# Substitutions in a nanobody against a Thermocrinis DUF4468 protein

The binder covers a patch of the DUF4468 domain-containing protein from Thermocrinis where a helix lies beside β-strands. The strands offer backbone hydrogen bonds and nonpolar side chains, while the helix mixes nonpolar and charged residues. All structures and binding effects described here are computed, and none is measured.

Target sequence: MESKAILKGLILGLVLFQTAIGGEVCLSELKNPYPDDYLDYALRRTVERAFLQAGERLRCGEGSEKVTVEVLEYKDIPTGLSPFQRVNSYNLFLSFELKTQSKSYKYSVAVPYFLPSWGQGDLPKRSALEDALGIIYPRLIEDLIRR

Starting nanobody (VHH), 126 residues: QVQLVESGGGLVQAGGSLRLSCAASGRTSRISVIGWFRQAPGKEREIVGAIFWGSGRAYYADSVRGRVTISRDYAQNTVYLQMNSLKPEDTAVYYCAADTNDLVTNRFGPSAYDYWGQGTQVTVSS

In silico complex, binder last:
């Protein structure tokens, strides 16, 4: 009996022999209707790392479990103005769905971000996206372990 | 069911430094943000700063800007508040608090935090 299987059983309490043997998972599709290539990268990375941390292996091929991710909402909503009447703060909203063979999981998260008075391109929004994914990541791992 | 325990408070001379710790336990996978607050006698509890648990990015109140640093050790479930150039007006009970909500939309007020530590006293003498 592997030490990882014992630890997973103790952590989850209800997960038995099937979590003792990690499966193979393929993130076969990520649907992102929003024009933000960084979102594709960051979300894929987060989901794949969560499967690895949950004890799965990443492999596409016969016998692997095909999973899909769909971005449902990705938008920023203005929350404040500078003294010069320009938007300088937002709440970034992200929601997405992870579909596995047996279950679907929906995640929704919001974080604030602020624009400095001098431009930094996409850096503030990308940092906010990383904050948002950081909130979801441990919850996603926990959900995957318990499936 | 998150539990938080502060430590590291004490008496320090003005101009000195002090490092507070906040040890988190329980269902730490639900933590979105750890905030540091302080409450001086007769005053309202006020934010010092906060850190996104997963990313490690921190932000700070204007009143302490440049004098404090918040960091975390994810593996040890611990958040730190490093305070430098301490002033007598920094004398307060310092609290750590956990926000476990998915929607983190401006968390400078204490009402946004679900779980609180017991506090640790910091006294800055002149």

Numbering runs sequentially along each chain and follows no antibody scheme.

Initially, the binder's CDR1 loop lies along the target's helix at Ile135, Pro138, Arg139 and Glu142. CDR2 meets the target's Val111, Ser127, Asp131 and Ile135. CDR3 pairs with the backbone of the target's Ala110 and also reaches its Arg139. Every substitution is made in the binder, and each round is built on and compared with the running best, at first the starting design.

## Round 1: Ser29Thr, Asp102Asn and Asn106Ile

Together, Ser29Thr, Asp102Asn and Asn106Ile make predicted binding much weaker, and the variant has no reliable pose. In the starting design, the binder's Ser29 rests against the target's Pro138 and hydrogen-bonds to its Glu142. The binder's Asp102 forms a salt bridge with the target's Arg139, while its Asn106 has no consistent partner. Neutral asparagine cannot keep that salt bridge, a plausible cost, although the three effects cannot be separated.

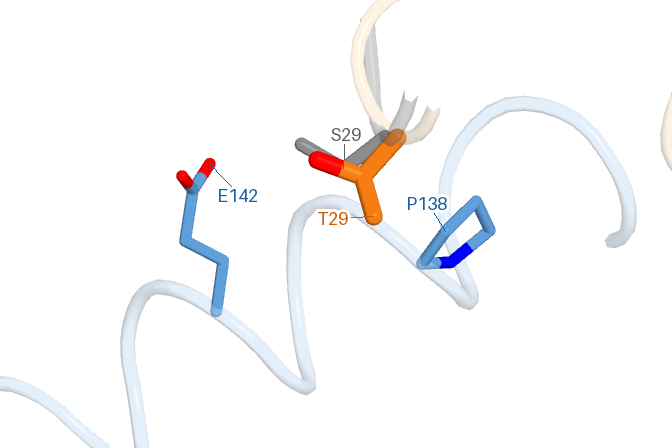
Ser29Thr, laid onto the earlier pose near the target's Pro138 and Glu142, with the old side chain gray, the new one orange and target residues blue. The close-ups each come from a single predicted structure, whose polar contacts are dashed; only those that persist from model to model count as bonds in the text.

## Round 2: Thr100Glu

With Thr100Glu, the nanobody is predicted to bind far more loosely. The binder's Thr100, in CDR3, makes a hydrogen bond involving backbone with the target's Arg139. Glutamate might seem a natural partner for arginine, but no dependable complex emerges. Its longer, charged side chain may disturb the loop or compete with the binder's nearby Asp102.

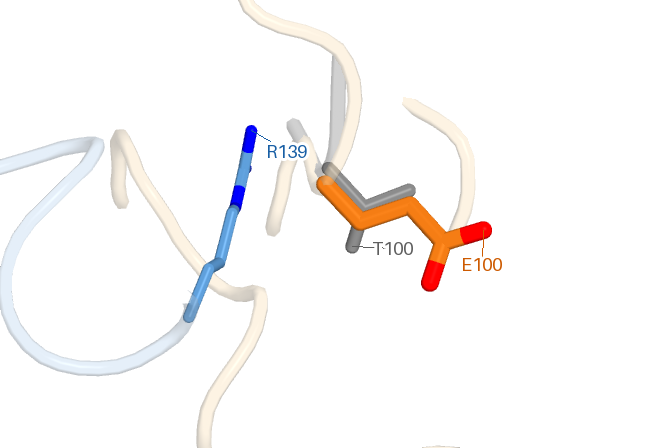
Thr100Glu, superimposed on the earlier pose beside the target's Arg139.

## Round 3: Arg27Met, Ser32Pro and Asn106Pro

Modelled binding after Arg27Met, Ser32Pro and Asn106Pro is far worse than that of the running best, and the binder's placement becomes uncertain. Methionine cannot reproduce the salt bridge from the binder's Arg27 to the target's Glu142. The binder's Ser32 touches the target's Ile135 and hydrogen-bonds to its Arg139, whereas proline lacks a hydroxyl and restricts the backbone. Any of these changes, including the second proline in CDR3, could be responsible.

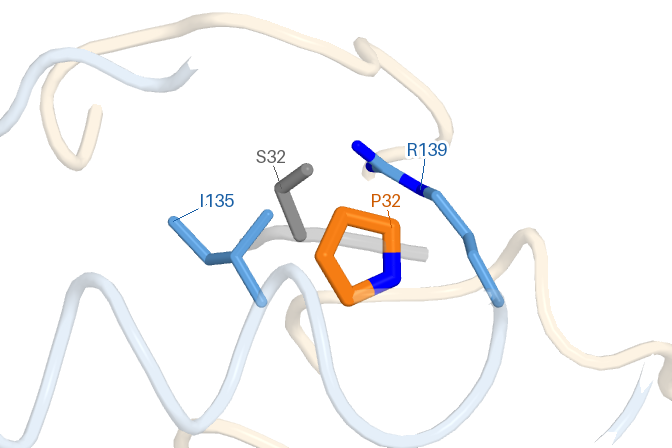
Ser32Pro with the target's Ile135 and Arg139.

## Round 4: Ser29Phe

Ser29Phe is predicted to stabilize binding and is carried forward. The binder gives up serine's hydrogen bond to the target's Glu142, and the new ring lies against the target's Pro138, Arg139 and Glu142. Charged residues have nonpolar stems, so broader packing along the helix probably repays the lost bond.

Elsewhere, the binder's Tyr59 gains a hydrogen bond to the target's Asp131. The binder's Arg27 loses its salt bridge, and its Arg30 stops packing against the target's Arg139.

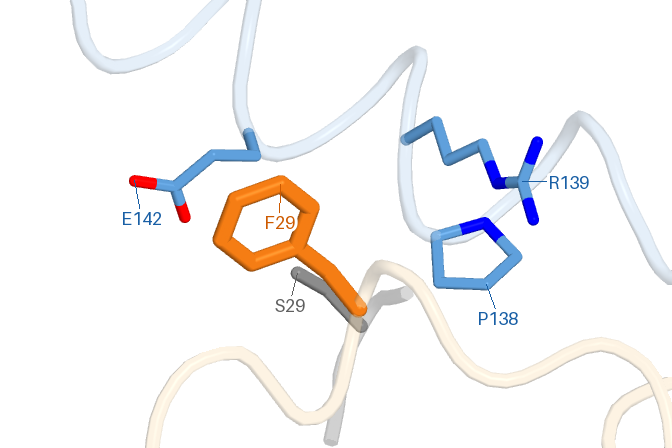
Ser29Phe with the target's Pro138, Arg139 and Glu142.

## Round 5: Arg30Asp, Ser55Gly and Asp102Gly

After Arg30Asp, Ser55Gly and Asp102Gly, predicted binding drops steeply, and no trustworthy pose remains. The binder's Arg30 sits close to the target's Arg139, so reversing its charge looks helpful, but it also puts an acid near the target's Glu142. The glycines remove the side chains with which the binder's Ser55 meets the target's Asp131 and its Asp102 meets the target's Arg139. Lost contacts and floppier loops may both contribute.

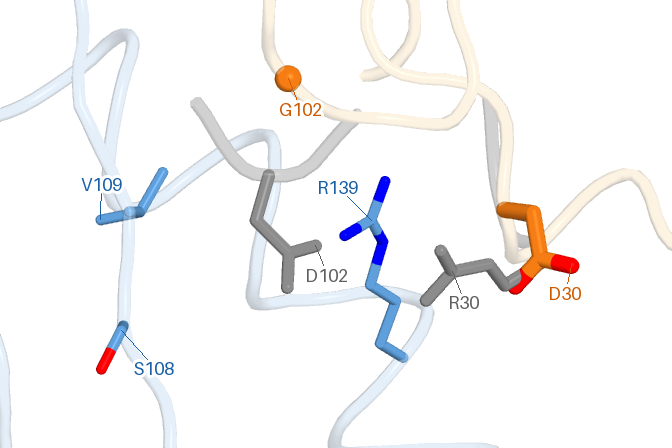
Asp102Gly and Arg30Asp, laid onto the earlier pose with the target's Ser108, Val109 and Arg139.

## Round 6: Asp102Ala

Asp102Ala alone makes computed binding much weaker, with no convincing docked arrangement. The binder's Asp102 links two parts of the target, pairing with the strand at Ala110 through its backbone and with the helix at Arg139 through its carboxylate. Alanine retains the backbone groups, so the result suggests that this position also needs a side chain able to engage the target.

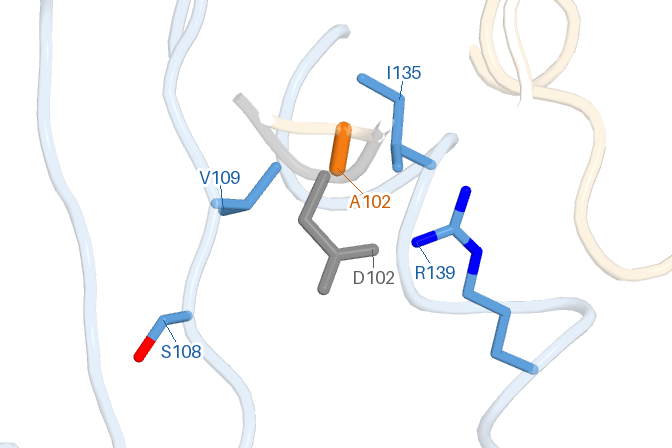
Asp102Ala, superimposed on the earlier pose among the target's Ser108, Val109, Ile135 and Arg139.

## Round 7: Arg57Tyr, Asp102Glu and Leu103Trp

Carrying Arg57Tyr, Asp102Glu and Leu103Trp, the nanobody is expected to bind far more loosely, and it shifts on the target. The binder's Glu102 keeps the salt bridge to the target's Arg139 but loses the backbone pairing with its Ala110. The binder's Trp103 touches the target's Ser108 instead of Val109 and Ala110.

In CDR2, Tyr57 replaces neither arginine's salt bridge to the target's Asp131 nor its packing there and at Ser127. The binder's Ser55 and Tyr59 also lose contacts with that aspartate. Keeping the charge at position 102 is apparently not enough to offset these changes.

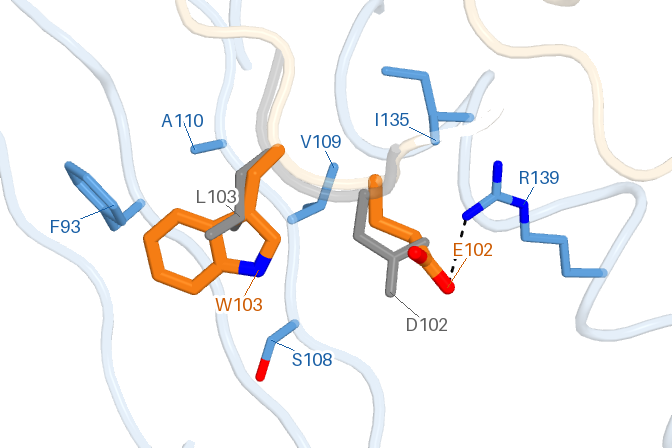
Asp102Glu and Leu103Trp with the target's Phe93, Ser108, Val109, Ala110, Ile135 and Arg139.

## Round 8: Phe52Val, Thr100Trp and Val104Met

Predicted binding after Phe52Val, Thr100Trp and Val104Met is far poorer than that of the running best, and the binder finds no well-defined position. Its Phe52 spans the target's Val111, Asp131 and Ile135, a reach that valine probably cannot match. Tryptophan adds bulk near the target's Arg139, and methionine replaces a compact residue that pairs with the target's Ala110 and touches its Ile135. Both a gap and crowding are possible, but neither is isolated.

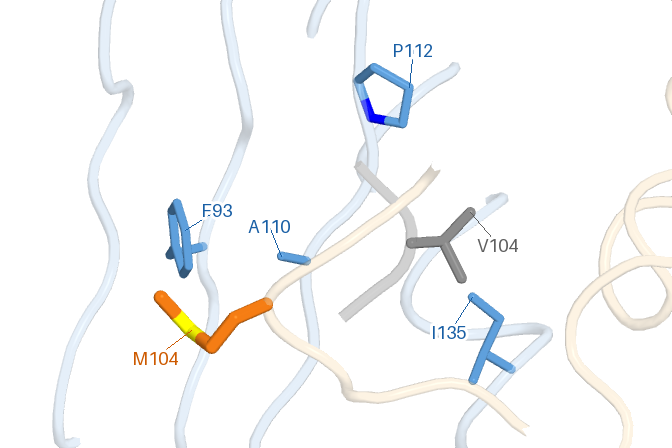
Val104Met, laid onto the earlier pose near the target's Phe93, Ala110, Pro112 and Ile135.

## Round 9: Asp102Thr

Asp102Thr is stabilizing in the prediction and joins Ser29Phe in the running best. The salt bridge disappears, but the binder's Thr102 keeps the pairing with the target's Ala110, hydrogen-bonds to the backbone of its Ser108, and nestles against its Val109, Ile135 and Arg139. The binder's Arg107 also reaches the target's Pro112, while its Val104 loses touch with the target's Ile135.

Charge is therefore dispensable at position 102. Threonine's hydroxyl and methyl seem to suit this partly polar, partly nonpolar site, supplying interactions that alanine cannot.

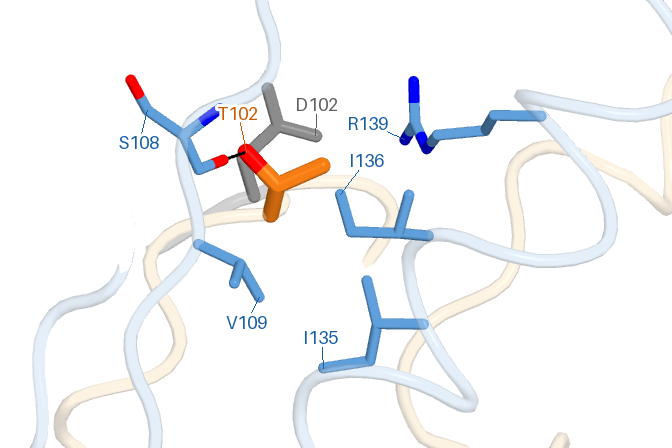
Asp102Thr among the target's Ser108, Val109, Ile135, Ile136 and Arg139.

## Round 10: Thr102Ile

With Thr102Ile, predicted binding moves downward, so threonine stays. The binder's Ile102 preserves the pairing with the target's Ala110 and presses against its Ser108, Val109, Ile136 and Arg139, but the hydrogen bond to the target's Ser108 backbone is gone. Both side chains branch at the β-carbon, which suggests that this shape supports the pose and the hydroxyl gives threonine its advantage.

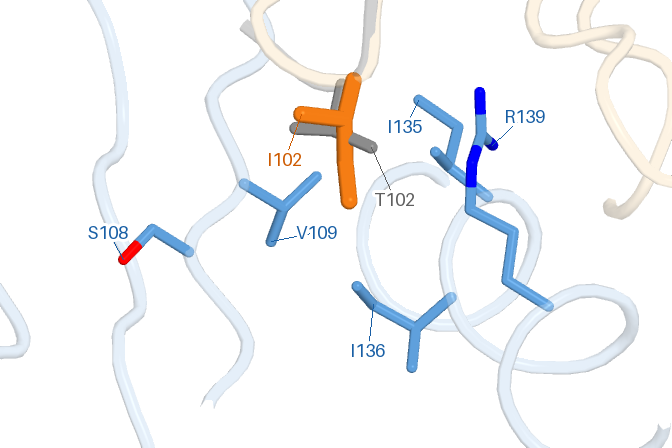
Thr102Ile among the target's Ser108, Val109, Ile135, Ile136 and Arg139.

## Round 11: Val104Asn

Val104Asn makes modelled binding much weaker. The binder's Val104 pairs backbone to backbone with the target's Ala110, whereas Asn104 only grazes it. The binder's Leu103 and Arg107 lose contact with the target's Ala110 and Pro112, respectively. Its Thr105 gains contacts with the target's Asn91, Ala110 and Val111, but these do not compensate. Valine favors an extended backbone more than asparagine does, so it may hold the loop in shape for strand pairing.

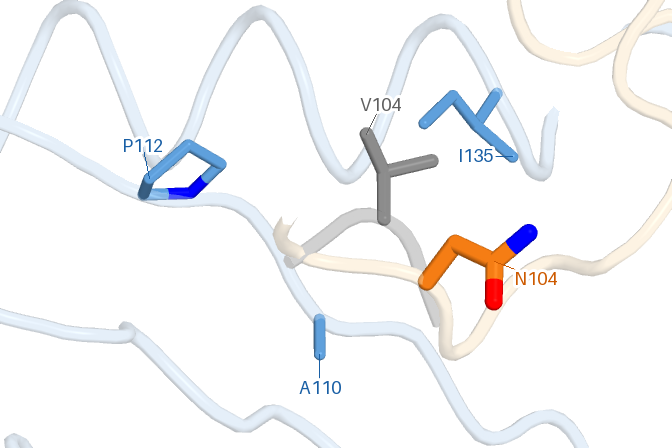
Val104Asn with the target's Ala110, Pro112 and Ile135.

## Round 12: Arg30Lys, Tyr59Asn and Val104Gln

With Arg30Lys, Tyr59Asn and Val104Gln, the nanobody is predicted to bind more loosely. The binder's Lys30 retains the backbone hydrogen bond with the target's Arg139, but Asn59 loses tyrosine's bond to the target's Asp131. The binder's Gln104 scarcely meets the target's Ala110, and its neighbors rearrange as they do with asparagine. This again points to a preference for valine, although the other substitutions may share the cost.

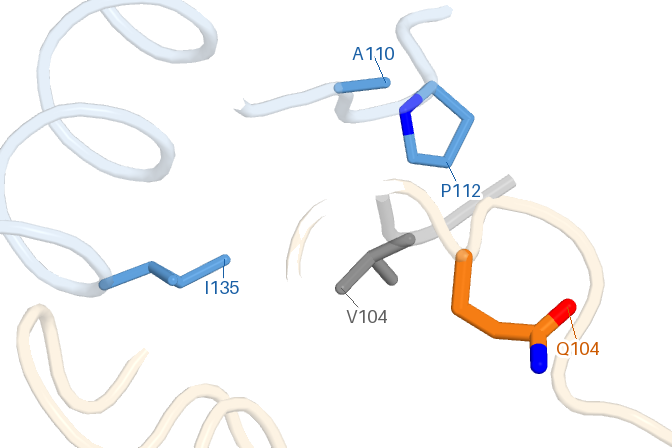
Val104Gln with the target's Ala110, Pro112 and Ile135.

## Round 13: Leu103Val

Computed binding after Leu103Val is about on par with that of the running best, which keeps leucine. The shorter side chain still touches the target's Ala110 but no longer its Val109, and the binder's Arg107 leaves the target's Pro112. These particular contacts seem to contribute little.

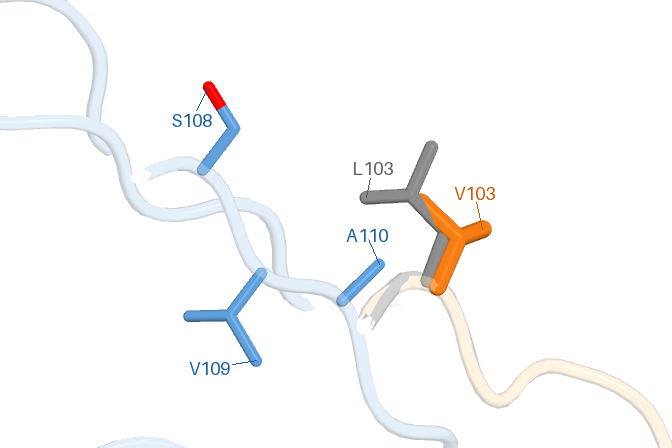
Leu103Val with the target's Ser108, Val109 and Ala110.

## Round 14: Asp99Thr, Leu103Phe and Arg107Met

Asp99Thr, Leu103Phe and Arg107Met together are predicted to stabilize binding, and all three are kept. The binder's Phe103 extends leucine's footprint on the target's Val109 and Ala110 to include its Phe93 and Ser108. The binder's Met107 lies against the target's Pro112, as arginine does, but without a charge. Binder position 99 has no persistent contact before or after.

Elsewhere, the binder's Arg30 forms a salt bridge with the target's Glu142, and its Ser32 hydrogen-bonds to the target's Arg139. The binder's Tyr59 trades the target's Asp131 for Phe114, and its Phe29 withdraws from the target's Pro138 and Arg139. Wider nonpolar coverage of the strands is a reasonable explanation, but no single substitution can be credited.

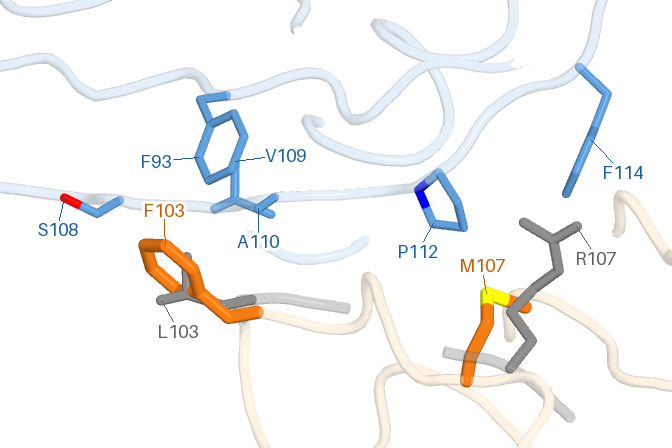
Leu103Phe and Arg107Met with the target's Phe93, Ser108, Val109, Ala110, Pro112 and Phe114.

## Round 15: Ser32Gln, Phe52Leu and Thr102Ile

After Ser32Gln, Phe52Leu and Thr102Ile, predicted binding falls sharply, leaving no credible pose. All three binder positions touch the target's Ile135 in the running best. Thr102Ile alone preserves a pose in an earlier background, so the longer glutamine or the loss of the aromatic ring probably adds to the damage.

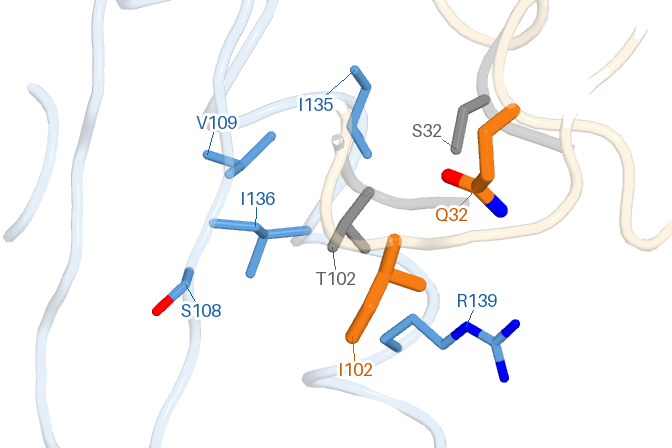
Thr102Ile and Ser32Gln with the target's Ser108, Val109, Ile135, Ile136 and Arg139.

## The best design

The best design comes from round 14 and carries Ser29Phe, Asp99Thr, Asp102Thr, Leu103Phe and Arg107Met. It is predicted to bind far better than the starting nanobody, and its interface is modelled with confidence.

Final sequence: QVQLVESGGGLVQAGGSLRLSCAASGRTFRISVIGWFRQAPGKEREIVGAIFWGSGRAYYADSVRGRVTISRDYAQNTVYLQMNSLKPEDTAVYYCAATTNTFVTNMFGPSAYDYWGQGTQVTVSS

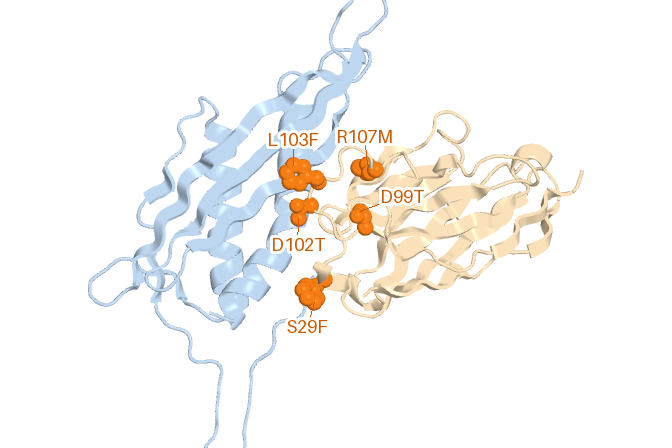
The whole final complex, with the target pale blue, the binder pale orange and side chains that differ from the start as orange spheres.

## What this target wants from a binder

The predictions favor a CDR3 that pairs with the target's strand at Ala110. Binder position 102 does best with threonine, which combines packing with a hydrogen bond, and position 104 with compact, nonpolar valine. Position 103 is more tolerant. The best design covers the target's strands with Phe103, Met107 and Phe108, though their individual contributions are not established.

Along the target's helix, the predictions favor an aromatic residue at binder position 29. The best design also retains Arg27 and Arg30 facing the target's Glu142, Ser32 and Phe52 against its Ile135, and Ser55 and Arg57 at its Asp131. These six are changed only in combinations, so their importance is less certain.

The predictions argue against glutamate at binder position 100, alanine or isoleucine in place of threonine at 102, and polar amides at 104. Adding an acid to match the target's Arg139 appears less useful than fitting the surface and preserving the backbone pairing.